Researcher: The surface this nanobody covers is a leucine-rich helix, a neighbouring strand and nearby loops on an archaeal MIP18 family-like domain-containing protein.

Target sequence: MVDPQDLERKVLEALRTVIDPEIGISIVDMGLIREITADEEGNVHIKMTLTTPGCPLMNLLLLSAEEAAKSVEGVKNVKVELVF

Starting nanobody: QVQLQESGGGLVQTGGSLRLSCKASGRTLSLILMAWSRQAPGKQREFVASIDLEDDGTYYSGSVKGRFTVSRDNAKETVYLQMNDLKPEDSAVYYCAALVAEEDDERTIFEVYWGRGTQVTVSS

Predicted structure:
Amino acid sequence: MVDPQDLERKVLEALRTVIDPEIGISIVDMGLIREITADEEGNVHIKMTLTTPGCPLMNLLLLSAEEAAKSVEGVKNVKVELVF
Amino acid sequence: QVQLQESGGGLVQTGGSLRLSCKASGRTLSLILMAWSRQAPGKQREFVASIDLEDDGTYYSGSVKGRFTVSRDNAKETVYLQMNDLKPEDSAVYYCAALVAEEDDERTIFEVYWGRGTQVTVSS
């Protein structure tokens, strides 16, 4: 059984490793992560925003965020929601 | 709802080439990007290359740029990774990934599906 608050914190730390390759700053430090919600089963939902619609690396950043979150021990499934 | 099958891995000498394939099946109309990542024993999984299925835009990690090329077939169901000038440090399990967008009323939710991987081993 996973502690959801602990899992949310670990996911946030994993997301700090996701760097926008054009500017060299993590998506967390850019302020793009709006919410992380985990449950006791290891399902994680990330609400992520982008500063500019149509960002040329948007899809790569979304995939990278899922990859980083999924790497955290205890995470079973990850969904990323684009919010504005 | 998307399954990915990698193929084309194997043993190759330093300086050699391999071509990996990743076939997507299932609900493939929602695919917007496919990518390759790799993981060597004892190391973290790392991004290799991606191709955006809407505009064919490609992106490469610095360690493979100029040596690897990602491409796809016209049907958006198969993505390839041509690996040239292979080095022992390229040895890893190579995983295919697919980014899927699902629209639910006013929400856009993204999920990533991963293949089981194919082993690439580069000998000295």

Modeller: All structures and binding effects discussed here are computed, not measured. Numbering is sequential along each chain, with no antibody scheme. Mutations are always in the binder, and each mutant is compared with the parent sequence, the best design so far.

Researcher: L33 in CDR1 touches target N59, and V112 in CDR3 touches target L63 and E66. What does L33I+V112I do?

Modeller: It is predicted to bind far worse, with no reliable pose. The extra carbon at 112 may crowd the helix, though the changed branching at 33 could also matter.

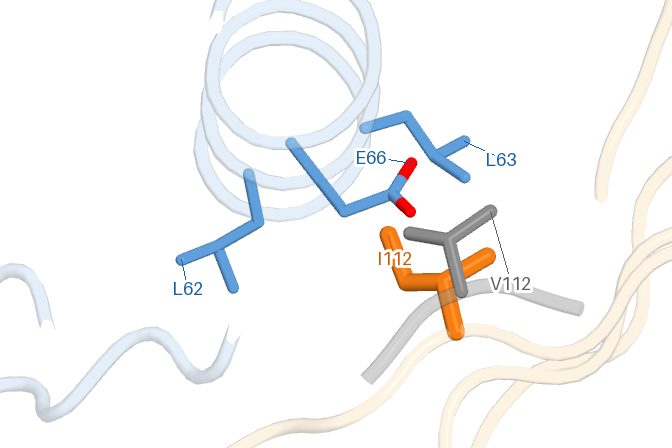
V112I beside target L62, L63 and E66, with the old side chain gray, the new one orange and target residues blue. In every panel, a dashed line is a polar contact in that particular model; the discussion ignores those that don't recur across predictions.

Researcher: In CDR3, R107 lies against target E81, and T108 makes a backbone hydrogen bond with target L82. And R107V+T108I?

Modeller: Predicted binding is worse. V107 still meets E81, but I108 loses the hydrogen bond and only grazes the strand, suggesting that the backbone pairing loosens.

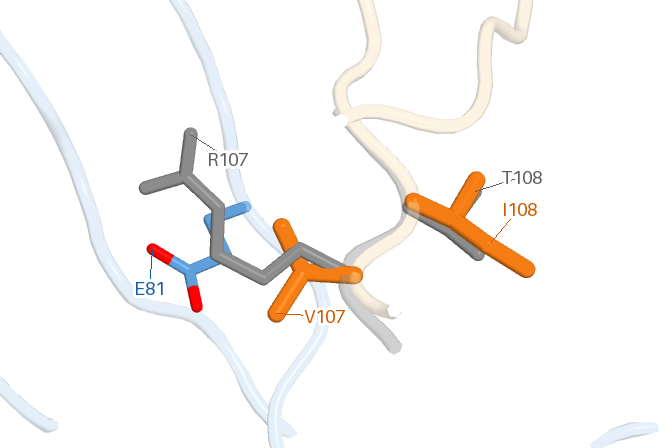
R107V and T108I near target E81.

Researcher: What about A35Y+R107H? A35 in CDR1 contacts target L63, and R107 contacts target E81.

Modeller: This mutant is expected to bind far worse and cannot be placed confidently. A tyrosine ring may not fit where alanine faces the helix.

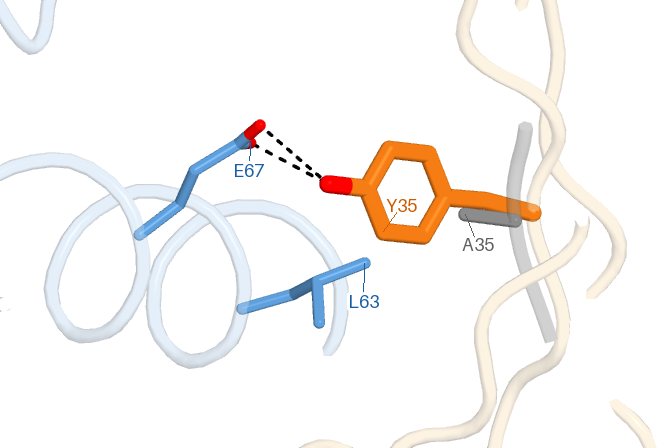
A35Y with target L63 and E67.

Researcher: L33F+R107L changes residues touching target N59 and E81, respectively. How does it fare?

Modeller: Worse, in the prediction. F33 reaches target N59, L60 and L63, and L107 keeps E81. Target L63 gains binder W114 but loses binder L99, so the ring may displace existing packing.

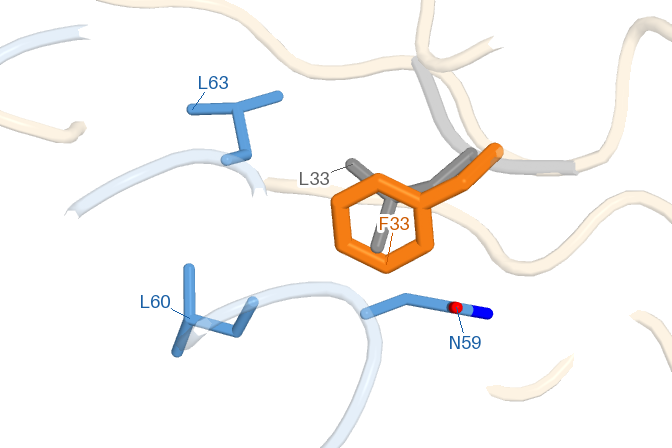
L33F with target N59, L60 and L63.

Researcher: Binder Y59 in CDR2 covers target P21, L57 and L60, while R107 meets target E81. What of Y59I+R107Y?

Modeller: It is modelled to bind worse. I59 keeps both leucines but misses P21, Y107 has no stable partner, and binder F110 stops packing against target V80. A new salt bridge from binder E102 to target K79 apparently fails to compensate.

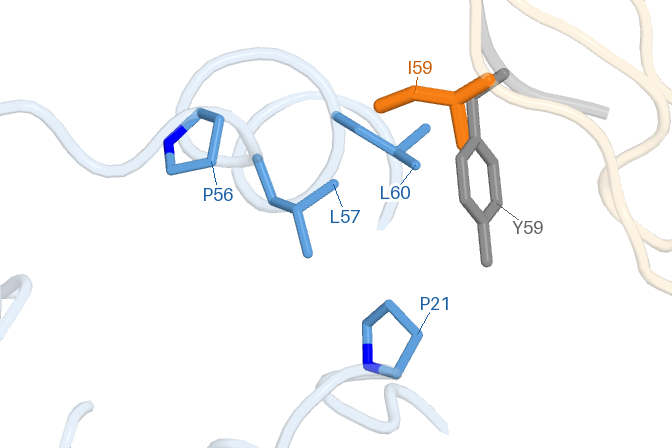
Y59I with target P21, P56, L57 and L60.

Researcher: E54 in CDR2 grazes target N59, and V112 rests against target L63 and E66. And E54Y+V112I?

Modeller: Far worse binding is predicted, without a dependable pose. V112I recurs, which casts suspicion on it without isolating it.

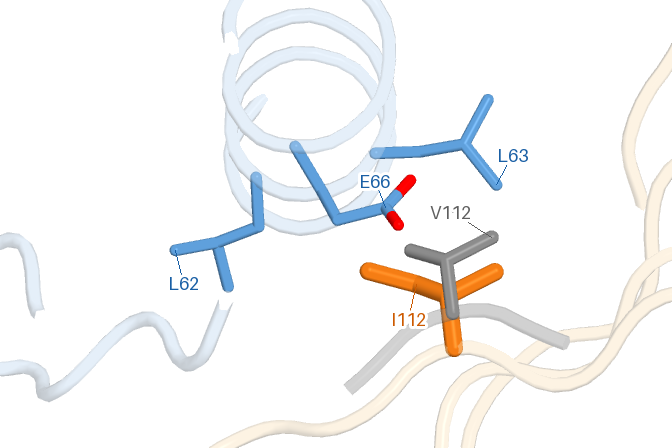
V112I near target L62, L63 and E66.

Researcher: L99 in CDR3 contacts target N59, L62 and L63, sharing L63 with V112. What does L99N+V112E give?

Modeller: Computed binding is far worse, and the pose is uncertain. Both mutations put polar groups against leucines, and target E66 may repel the new glutamate.

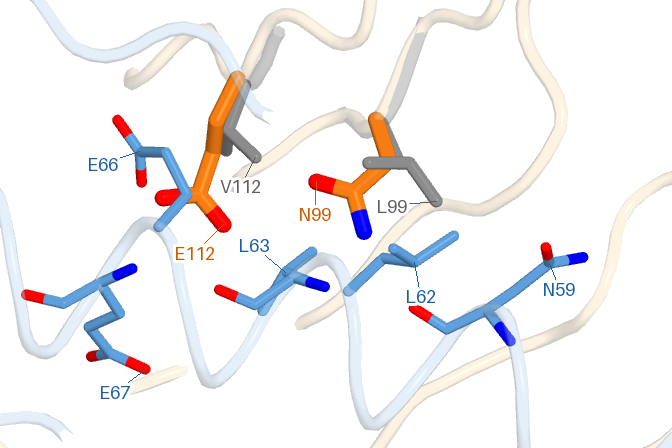
L99N and V112E overlaid on the parent pose, with target N59, L62, L63, E66 and E67.

Researcher: A35 and V112 both touch target L63. What happens with A35S+V112L?

Modeller: It is predicted to bind far worse, and no trustworthy complex emerges. Leucine may be too long here, or the serine hydroxyl costly to bury.

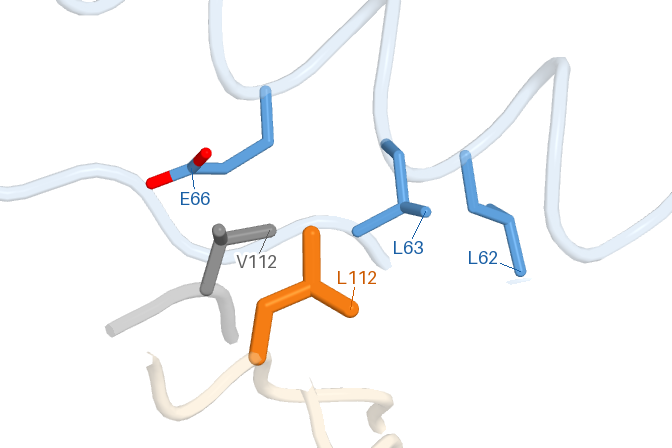
V112L with target L62, L63 and E66.

Researcher: And L33F+V112R, where L33 meets target N59 and V112 meets target L63 and E66?

Modeller: Predicted binding is far worse, with no settled pose. Arginine could in principle pair with E66, but its bulk probably interferes, since the earlier L33F mutant retains a pose.

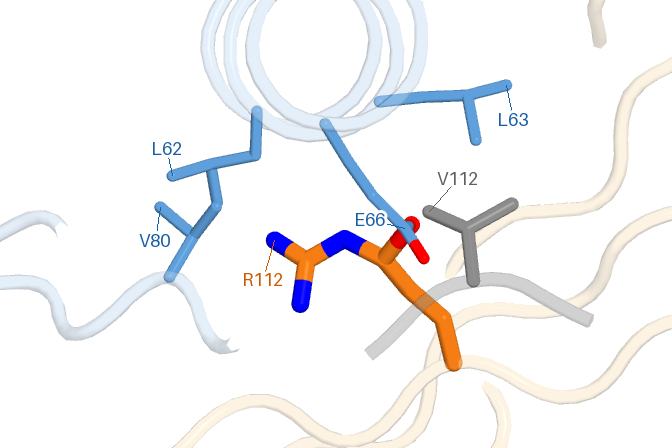
V112R with target L62, L63, E66 and V80.

Researcher: In CDR3, I109 touches target K79 and E81. F110 sits among target L62, V80 and L82, with a backbone hydrogen bond to V80. What about I109P+F110Y?

Modeller: The pair is expected to bind far worse, and its placement is unreliable. Proline restricts the backbone and lacks an amide hydrogen, so it may distort the segment pairing with the target strand.

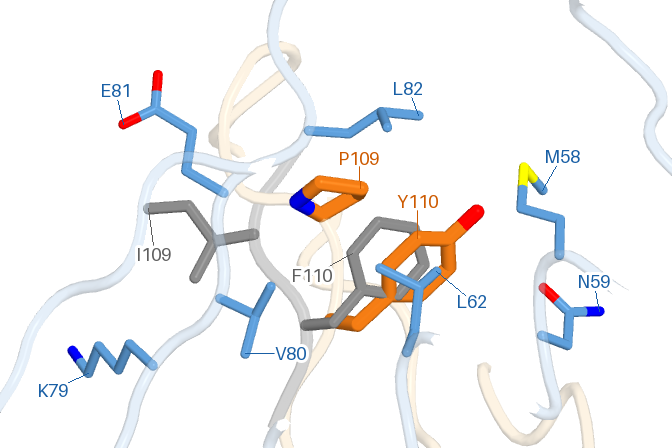
I109P and F110Y overlaid on the parent pose, near target L62 and K79 to L82.

Researcher: E111 in CDR3 touches target K79, next to V112 against target L63 and E66. How does E111D+V112I do?

Modeller: Although both mutations are conservative, modelled binding is far worse, with no convincing pose. V112I has now fared badly with different partners, which suggests tight space at 112.

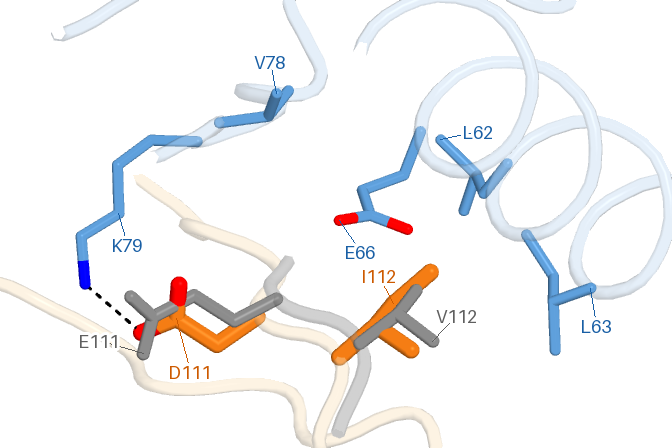
E111D and V112I with target L62, L63, E66, V78 and K79.

Researcher: I32 in CDR1 touches target N59, and F110 touches target L62, V80 and L82. And I32V+F110Y?

Modeller: This mutant is predicted to bind better and becomes the parent sequence. Both positions keep their contacts, including the backbone bond to V80, and binder L33 gains target L60. A smaller residue at 32 may let CDR1 settle, but neither mutation can be credited alone. Proline now looks the likelier problem in I109P+F110Y.

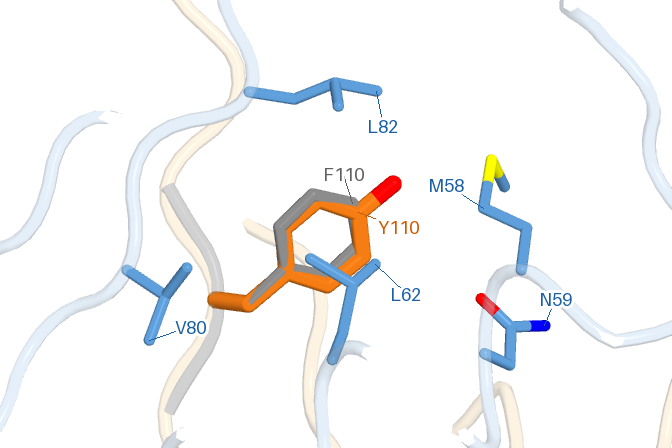
F110Y with target M58, N59, L62, V80 and L82.

Researcher: L99 lies against target N59, L62 and L63, and I109 against target K79 and E81. What does L99A+I109L do?

Modeller: It binds worse in the prediction. A99 only brushes L62, and L109 trades K79 for target H45. Contacts appear elsewhere, but binder V32, L33 and A35 all lose some helix packing. Shortening L99 probably leaves a hollow.

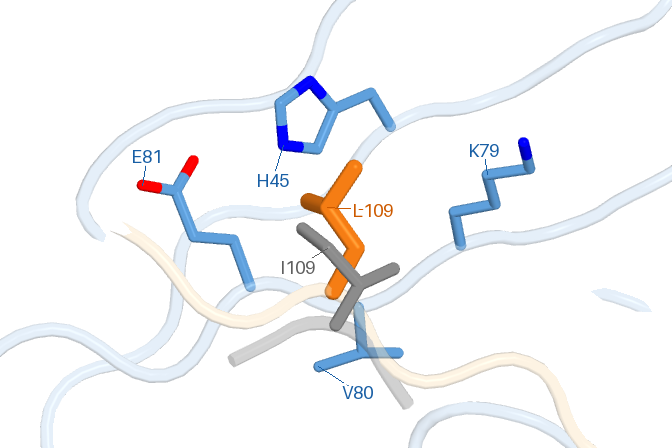
I109L with target H45, K79, V80 and E81.

Researcher: V32 touches target N59, while L33 now spans target N59, L60 and L63. What of V32I+L33N?

Modeller: Worse binding is expected. I32 hardly reaches N59, and N33 keeps only N59. Binder R45 gains a salt bridge to target E67, while binder S37 loses its hydrogen bond there. Polar asparagine seems a poor cover for the leucines.

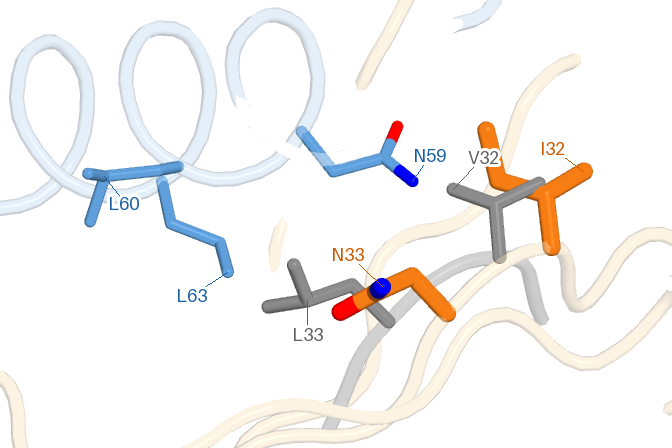
V32I and L33N with target N59, L60 and L63.

Researcher: D52 in CDR2 hydrogen-bonds to target N59, and Y110 contacts target L62, V80 and L82. And D52T+Y110L?

Modeller: It is computed to bind far worse, leaving no reliable contacts to inspect. Losing the carboxylate, the broad aromatic ring or both could be responsible.

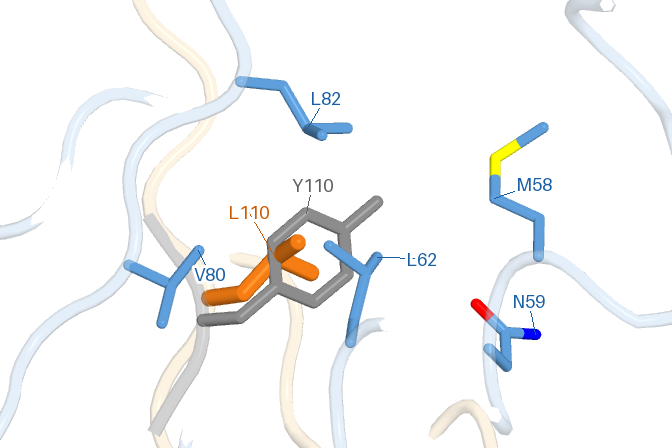
Y110L with target M58, N59, L62, V80 and L82.

Researcher: S50 in CDR2 just reaches target L60, and E111 touches target K79. How about S50R+E111Y?

Modeller: The prediction is far worse binding and an uncertain pose. Arginine may force a bulky charge against the leucine, while tyrosine removes a negative charge near the lysine.

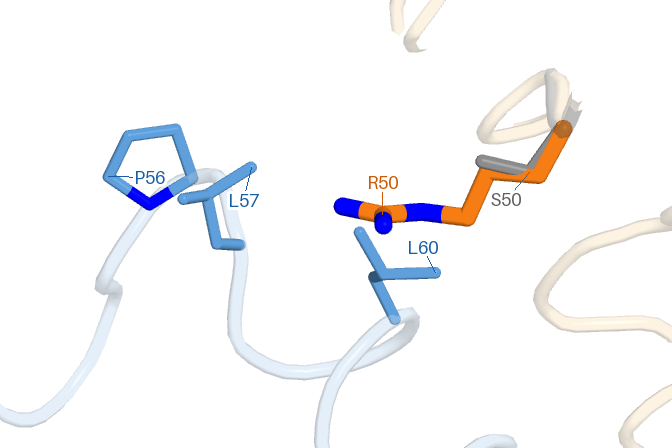
S50R overlaid on the parent pose, with target P56, L57 and L60.

Researcher: A97 in CDR3 grazes target L63, and R107 now forms a salt bridge with target E81. What does A97I+R107H give?

Modeller: Predicted binding is far worse. H107 replaces the salt bridge with a hydrogen bond, and I97 only skims target L63 and E67. Binder A35 and L99 lose L63, and binder S37 loses E67, as though isoleucine props the helix away.

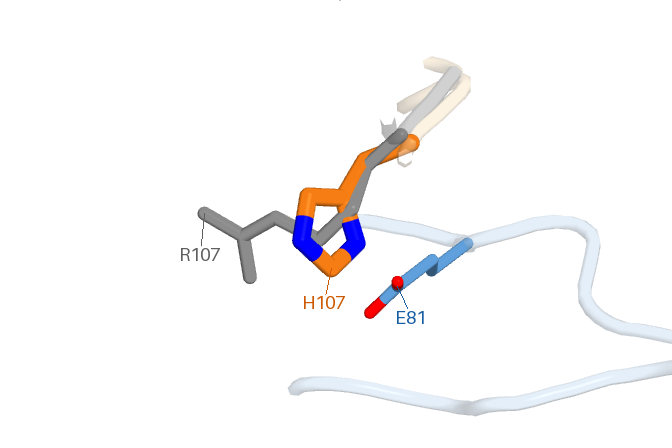
R107H with target E81.

Researcher: D104 in CDR3 has no lasting target contact, and V112 meets target L63 and E66. And D104E+V112A?

Modeller: Better binding is predicted, so this becomes the parent sequence. E104 still has no steady partner, and A112 touches only E66. Binder A97 gains target L63, the E111 backbone hydrogen-bonds to target E66, and framework W114 swaps its hydrogen bond with E66 for packing. Binder A35 and S37 lose their helix contacts. Alanine plausibly lets the helix reseat, although its effect is not isolated from D104E.

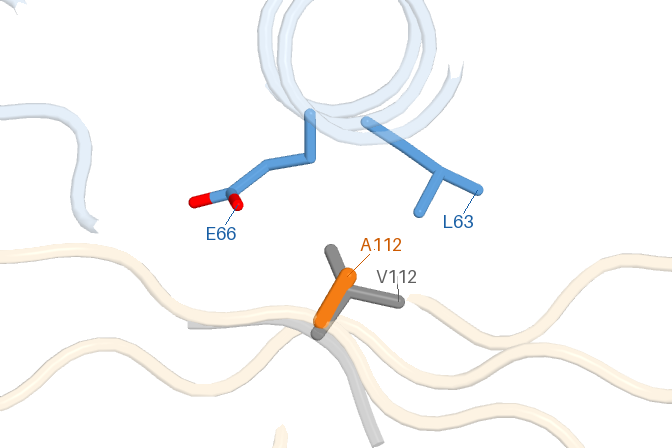
V112A with target L63 and E66.

Researcher: Binder Y59 covers target L57 and L60, and A112 touches target E66. What about Y59D+A112L?

Modeller: It is modelled to bind far worse. D59 keeps only L60. L112 reaches target L63, E66 and E67, but binder A97 and L99 lose L63, and binder L33 loses L60. Leucine may wedge the surfaces apart, while aspartate is a poor match for a nonpolar patch.

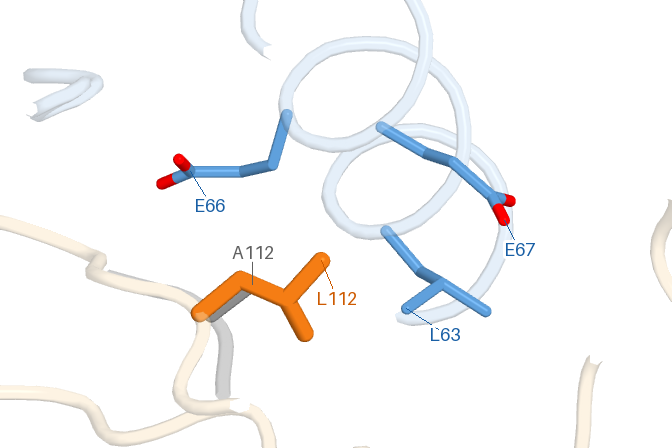
A112L with target L63, E66 and E67.

Researcher: Which design comes out best overall?

Modeller: The one carrying I32V+D104E+F110Y+V112A, which has a confidently modelled interface and is predicted to bind better than the start.

Its sequence: QVQLQESGGGLVQTGGSLRLSCKASGRTLSLVLMAWSRQAPGKQREFVASIDLEDDGTYYSGSVKGRFTVSRDNAKETVYLQMNDLKPEDSAVYYCAALVAEEEDERTIYEAYWGRGTQVTVSS

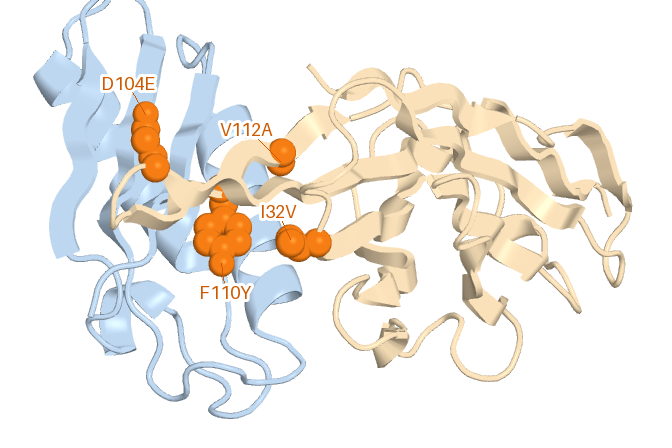
The final complex, with the target pale blue, the binder pale orange and side chains differing from the start as orange spheres.

Researcher: What does this target want from a binder?

Modeller: The mutations come in pairs, so preferences at single positions are inferences. The predictions favor nonpolar cover for target L57, L60, L62 and L63, supplied by binder L33, F47, Y59, L99 and Y110. Target N59 takes hydrogen bonds from binder D52 and E54, with V32 alongside.

Along the strand, they favor backbone bonds from binder T108 and Y110 to target L82 and V80, an aromatic ring at 110, and arginine at 107 opposite target E81. Facing the helix, they favor small side chains, with alanine at binder 35, 97 and 112, while W114 lies across target E66, E67 and K70.

They disfavor bulk at those small positions or at binder 50, polar replacements over the leucines, and proline in the pairing segment. A larger side chain that gains contacts of its own can still cost its neighbours theirs.